Editing an antibody against a thioredoxin family protein

An arginine in one of the target's helices, flanked by proline and methionine, offers a binder both a positive charge to pair with and a long side chain to rest against. The target is a thioredoxin family protein from the PVC group, possibly a single domain of it, and the binder is an antibody Fv with heavy (HC) and light (LC) chains.

Target: MSKTYQIHVFGKPGCDKCHTLNGRLDDLLQEAEWADFEKLYHDLETENGLVEFCEAECLNPQRVPGFYISKANPATGEQEPLPNPQPGSAEAPGGASALYTWLGLQTDYSGAGRGVITPRMIEAVLRQAKAL

Starting design: VH: QVQLQQSGAELVKPGASVKISCKASGVTLIFYAFNWVKQRPGKGLEWIGQIKTDSGYTNYNGKFKGKATLTADKSSSTAYMQLSSLSSEDSAVYFCAREDLSSIYYGMDYWGQGTSVTVSS VL: DIQMTQTTSSLSASLGDRVTISCRASQDRYYEVNWYQQKPDGTVKLLIYYASRLQSGVPSRFSGSGSGTDYSLTISNLEQEDIATYFCQQDYSRTWTFGGGTKLEIK

Predicted structure:
Amino acid sequence: MSKTYQIHVFGKPGCDKCHTLNGRLDDLLQEAEWADFEKLYHDLETENGLVEFCEAECLNPQRVPGFYISKANPATGEQEPLPNPQPGSAEAPGGASALYTWLGLQTDYSGAGRGVITPRMIEAVLRQAKAL
Amino acid sequence: QVQLQQSGAELVKPGASVKISCKASGVTLIFYAFNWVKQRPGKGLEWIGQIKTDSGYTNYNGKFKGKATLTADKSSSTAYMQLSSLSSEDSAVYFCAREDLSSIYYGMDYWGQGTSVTVSS
Amino acid sequence: DIQMTQTTSSLSASLGDRVTISCRASQDRYYEVNWYQQKPDGTVKLLIYYASRLQSGVPSRFSGSGSGTDYSLTISNLEQEDIATYFCQQDYSRTWTFGGGTKLEIK
Repeated sequence: MSKTYQIHVFGKPGCDKCHTLNGRLDDLLQEAEWADFEKLYHDLETENGLVEFCEAECLNPQRVPGFYISKANPATGEQEPLPNPQPGSAEAPGGASALYTWLGLQTDYSGAGRGVITPRMIEAVLRQAKAL
Repeated sequence: QVQLQQSGAELVKPGASVKISCKASGVTLIFYAFNWVKQRPGKGLEWIGQIKTDSGYTNYNGKFKGKATLTADKSSSTAYMQLSSLSSEDSAVYFCAREDLSSIYYGMDYWGQGTSVTVSS
Repeated sequence: DIQMTQTTSSLSASLGDRVTISCRASQDRYYEVNWYQQKPDGTVKLLIYYASRLQSGVPSRFSGSGSGTDYSLTISNLEQEDIATYFCQQDYSRTWTFGGGTKLEIK
């Protein structure tokens, strides 16, 4: 039975930042606070991973790694992407790394995002998911 | 205006326990944490741990596991730290400090006045 | 654990001076470094978070900079009320750590 929340991670095998994000998520998900979350990794160098990426909407292929969060619908059990409650807000979790449509993060390689997704940014997004 | 008010100074004997309180007022945040910080006389600041008010989950500096126990009462916006098996090395000022957990803007943005604990035989 | 090092433990400067306080992390902190001011009466307040962002209510003469392992706090146009001890702190890893502090005195 799947967890209440799924973290849909998109990355590539040869990507150091993708390995780093995966490791940060694996470490965080060892904590009881995040016991309701599970990670699903989508490899963009596979057909299935690319299909999942294209269906995720509003993820930028030049800004990997990235992830969005889905929540099980209590009536159907189907996982549904969580919306970003504050699209375009500077106060949104993740700041310059925030996704526009979905609740999640993508790597912002500009000077504003500095190419960084930290454990603190991830936790802020996970906490927001639990409030939705 | 966020304010953190800590309980008063404590004079205790070695081997005893003490419980310090920190009450937050003026808090409008849904998600926040209380952090606890130790400062020995003439020394710097040392992070002890935090407790998240929405969930009750704690995170400790490994140095203080078994020494400090953090609890909170969400309805009164009050955090507590119990220090056990006190020794002279526990004589210090102990601060509580708030952290906003709903934003990427990290930091202990409001601090209590500090609580002096003196361990003497 | 991550070490935060402030090699200058005390610093003297004149009113109106520009002062820079340095902090070095043992590993990259990815801008997750904060700066705190502790006044002589013991009160502590946040000045700078995320390496360079100014906390609300803090005078604009305070600024932060840095990346990687090297971070700094700058005070321009030094004022009498800036007599304090300044601490850097990292919150990237699960154990927060403070630097040893830099005491600032006015000549």

All structures and outcomes here were computed, and none was confirmed by experiment. Numbering is sequential along each chain, and residues without an HC or LC label belong to the target.

That arginine, R120, began in a salt bridge with HC E99, surrounded by HC Y106, LC E32 and LC W96. The starting design was the initial reference.

The first design changed LC Y to E at position 30, Y to L at position 92 and R to K at position 94, and it ranked better. In CDR-L1, LC E30 turned a marginal contact into a salt bridge with R24 and packed on V116. In CDR-L3, LC L92 gave up tyrosine's contacts with R24 but still lay against T118 and P119, while LC K94 preserved the salt bridge to E31. The new charge pair may have helped, though no edit was tested alone. All three entered the reference.

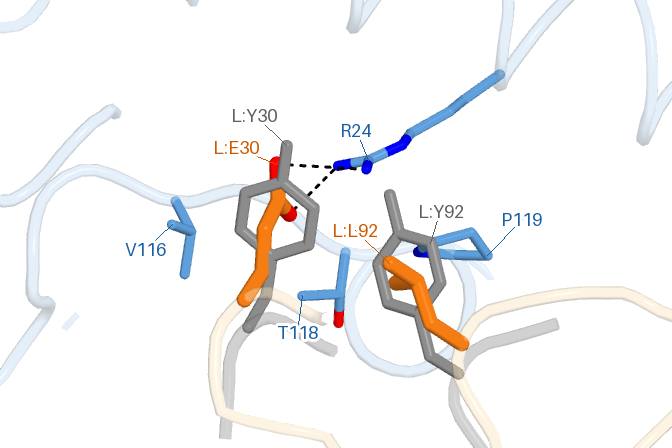
LC Y to L at position 92 and Y to E at position 30 near R24, V116, T118 and P119, with old side chains gray, new ones orange and target residues blue. Here and below, any dashes link polar atoms that lie close in one sampled model; the description keeps to bonds found in a majority of the models.

HC Y to S at position 106, in CDR-H3, was predicted to boost binding. The tyrosine by now only grazed R120, whereas serine packed against it, although HC L101 lost a backbone hydrogen bond to R127. A small residue perhaps fit more easily here. The serine was kept.

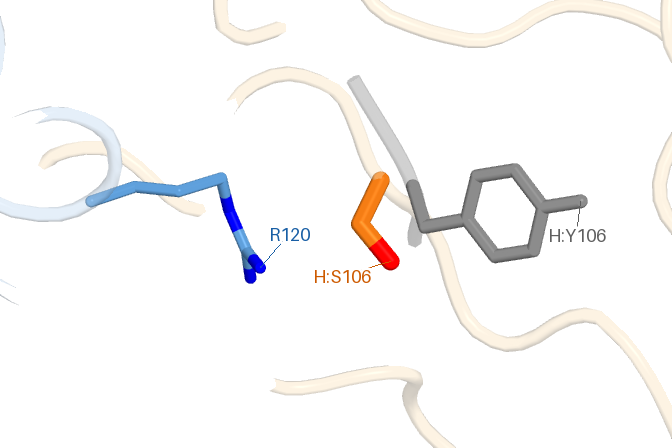
HC Y to S at position 106, beside R120.

Pairing HC Y to F at position 57 with Y to R at position 105 left the ranking about the same. In CDR-H2, HC F57 covered A32 and E33 as tyrosine had, suggesting that the hydroxyl was dispensable. In CDR-H3, HC R105 gave up packing on M121 for glancing contacts. Neither edit was retained.

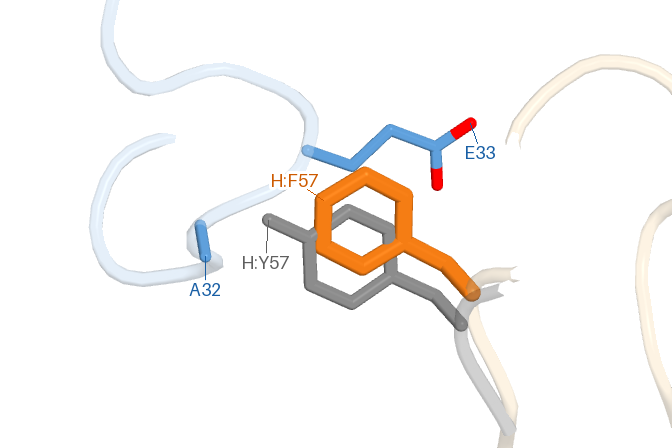
HC Y to F at position 57, beside A32 and E33.

With LC E to Q at position 30 and E to Y at position 32, the design ranked far worse. Glutamine still hydrogen-bonded to R24 and tyrosine to T118, but the salt bridges to R24 and R120 were gone, as was one between HC K52 and E123. Neutral polar groups were probably poor substitutes for acids facing these arginines. The reference stood.

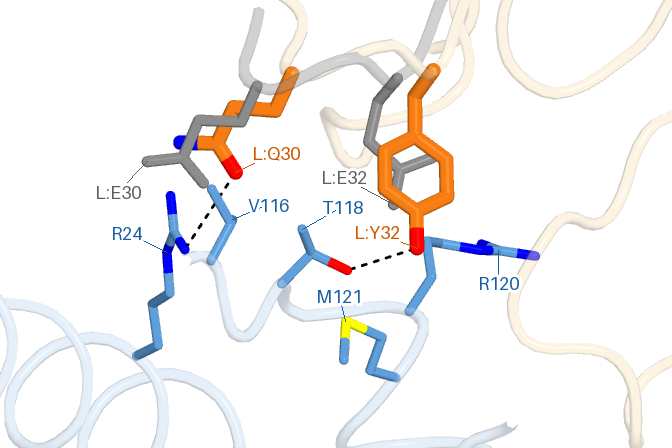
LC E to Y at position 32 and E to Q at position 30, with R24, V116, T118, R120 and M121.

LC Y to G at position 31 together with S to D at position 52 ranked better. Glycine surrendered packing on R114 and V116, while the aspartate in CDR-L2 formed a salt bridge with R114. That arginine also gained packing from LC Y50 and a hydrogen bond from the backbone of framework LC G66, and LC R53 bonded to the A112 backbone. Removing the ring may have let R114 settle beside the acid. Both edits were carried forward.

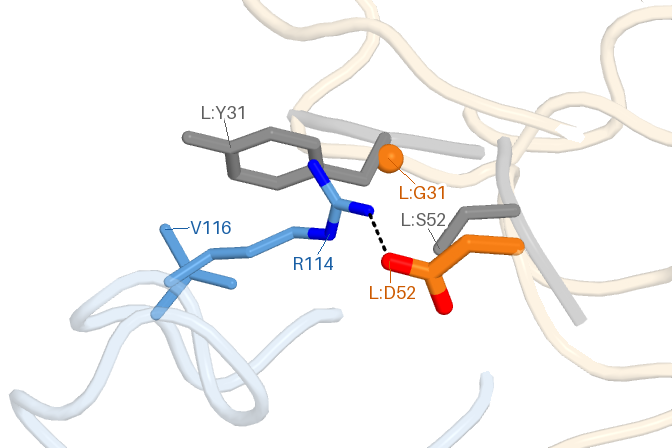
LC Y to G at position 31 and S to D at position 52, near R114 and V116.

Predicted binding rose with HC I to L at position 104 and LC Y to F at position 50. The CDR-H3 leucine stayed on L105 and M121 and traded A124 for G94. The CDR-L2 phenylalanine stayed on R114 and traded M121 for V116. These conservative edits plausibly refined the nonpolar fit, and the pair joined the reference.

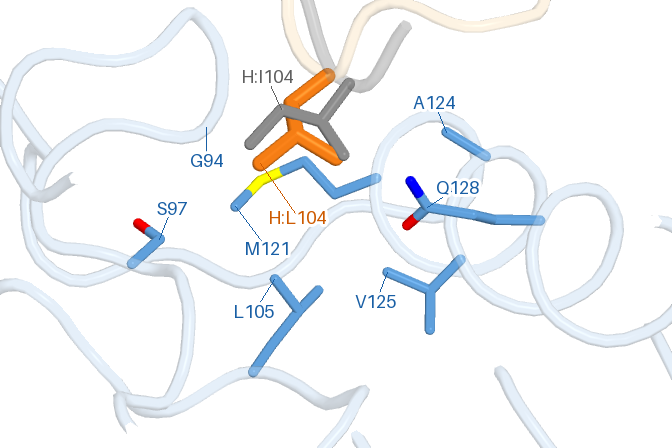
HC I to L at position 104, among G94, S97, L105, M121, A124, V125 and Q128.

HC D to W at position 100 made no appreciable difference to the ranking. Both side chains scarcely reached R120, which may explain why such different chemistry mattered so little. The aspartate stayed.

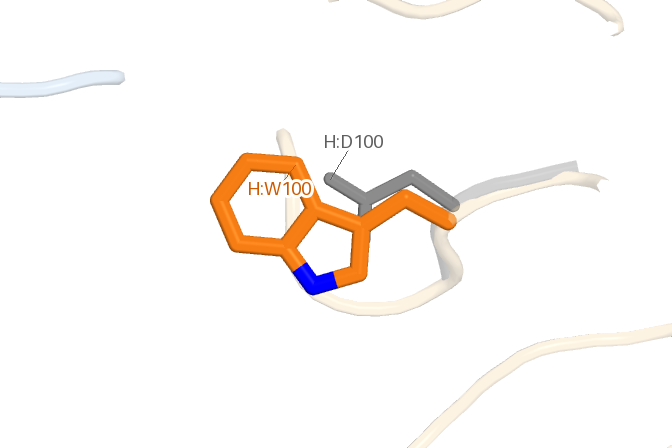
HC D to W at position 100, with no target residue close enough to be drawn.

Combining HC L to Y at position 101 with LC F to S at position 50 was predicted to diminish binding. The CDR-H3 tyrosine rested on R127 just as leucine had. Serine made a backbone hydrogen bond to R114 but lost the ring's packing on R114 and V116, and LC E32 lost its bonds to T118 and R120. The missing ring seemed the likelier cause, and both edits were dropped.

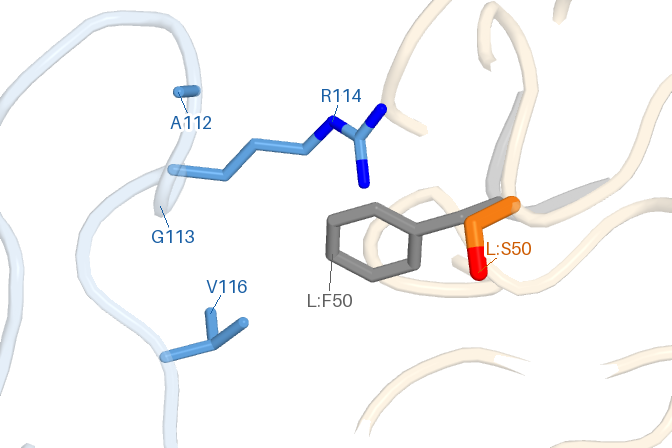
LC F to S at position 50, near A112, G113, R114 and V116.

On its own, HC Y to E at position 105 ranked worse. The tyrosine had hydrogen-bonded to S97 and packed on M121, whereas glutamate merely brushed R120 without forming a salt bridge. An unpaired charge may have been costly here, and the reference was unchanged.

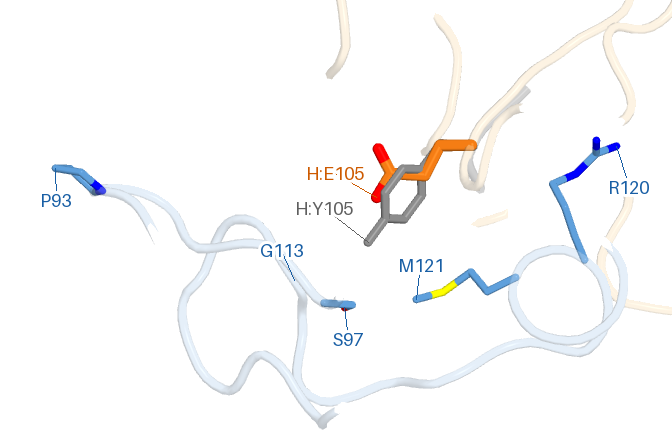
HC Y to E at position 105, with P93, S97, G113, R120 and M121.

HC Y to P at position 57 with LC R to A at position 53 lowered predicted binding. Proline touched E33 but no longer A32, and HC K52 stopped packing on E33. Alanine could not supply arginine's hydrogen bond to the A112 backbone. Either loss could have mattered, and neither edit was kept.

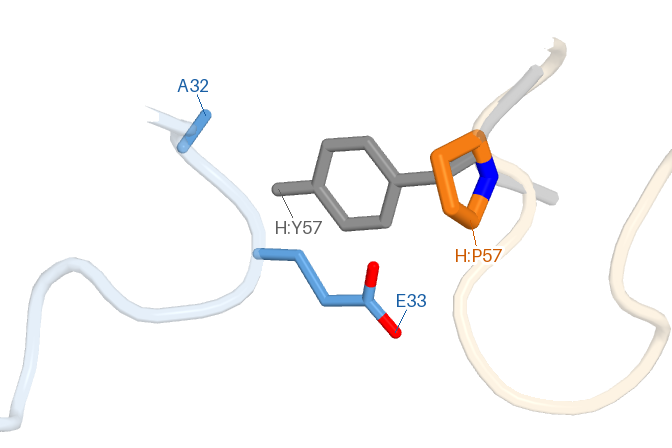
HC Y to P at position 57, beside A32 and E33.

The ranking held roughly steady for HC Y to I at position 105. Isoleucine exchanged the S97 and M121 contacts for packing on P93, and LC E32 lost its salt bridge to R120. New nonpolar contact may have compensated, so tyrosine's particular contacts appeared replaceable. Tyrosine nevertheless remained in the reference.

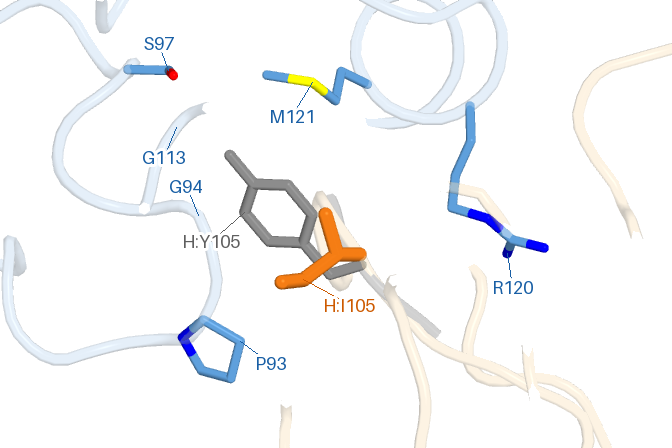
HC Y to I at position 105, with P93, G94, S97, G113, R120 and M121.

A design carrying LC D to Y at position 52 and D to Y at position 91 ranked worse. LC Y52 packed on A112 and R114 and bonded to the A112 backbone, and LC Y91 in CDR-L3 packed on R120. Each displaced a salt bridge, however, and LC E32 lost its own to R120. New backbone hydrogen bonds from CDR-H3 apparently could not make up for the charge pairs, so the aspartates were retained.

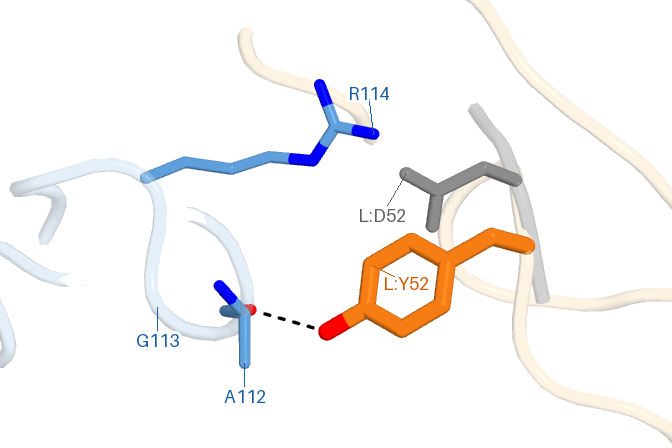
LC D to Y at position 52, near A112, G113 and R114.

HC Y to T at position 105, LC A to L at position 51 and LC R to K at position 53 together diminished predicted binding. Threonine lost the S97 and M121 contacts with little in return, and lysine made no lasting contact. Leucine packed on R114, but the LC G66 bond to that arginine disappeared. The cost could not be assigned to one edit, and all were set aside.

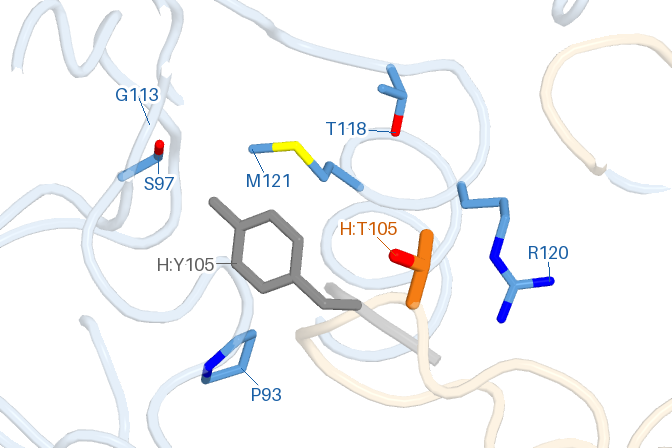
HC Y to T at position 105, with P93, S97, G113, T118, R120 and M121.

Changing HC F to W at position 31 and LC G to R at position 31 ranked worse. In CDR-H1, tryptophan added Q128 to the packing on R127 and A131. The arginine placed a positive charge beside R114, which lost its contacts with LC F50 and LC G66. Repulsion and crowding probably outweighed any extra packing, and the reference was kept.

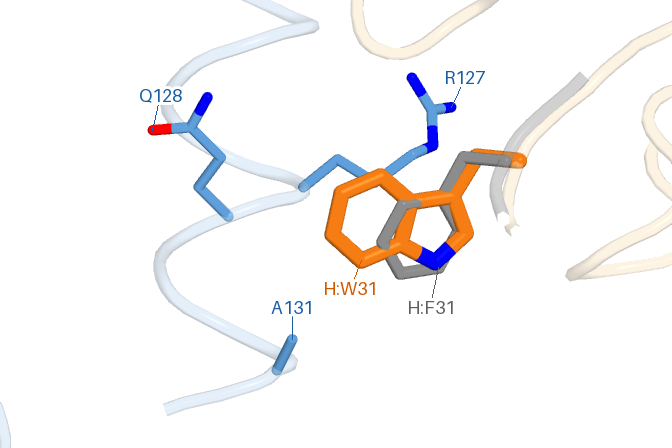
HC F to W at position 31, beside R127, Q128 and A131.

The best design overall ranked far better than the start and had a confidently predicted interface. It carried HC L104 and S106 with LC E30, G31, F50, D52, L92 and K94.

Final design: VH: QVQLQQSGAELVKPGASVKISCKASGVTLIFYAFNWVKQRPGKGLEWIGQIKTDSGYTNYNGKFKGKATLTADKSSSTAYMQLSSLSSEDSAVYFCAREDLSSLYSGMDYWGQGTSVTVSS VL: DIQMTQTTSSLSASLGDRVTISCRASQDREGEVNWYQQKPDGTVKLLIYFADRLQSGVPSRFSGSGSGTDYSLTISNLEQEDIATYFCQQDLSKTWTFGGGTKLEIK

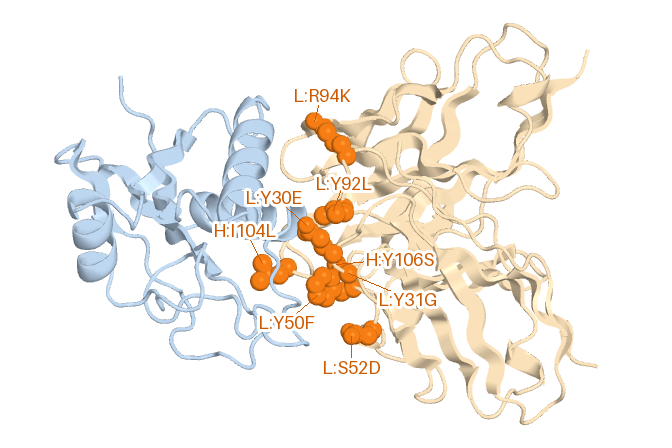
The final complex, with the target pale blue, the binder pale orange and side chains that differ from the start as orange spheres.

Against this target, the predictions favor acids facing its arginines: LC E30 at R24, LC D52 at R114, HC D54 at R127, and HC E99 with LC E32 and D91 at R120. Basic LC K94 answers E31, and HC K52 answers E33 and E123. The favored packing comes from rings at LC 50 over R114 and V116, HC 57 over A32 and E33, and HC 31 over R127 and A131, with leucines at HC 104 against L105 and M121 and at LC 92 against T118. Small residues appear to suit LC 31 and HC 106, and a long arginine at LC 53 reaches A112. The predictions argue against neutralizing the paired acids, crowding R114 with positive charge, or placing an unpaired acid at HC 105.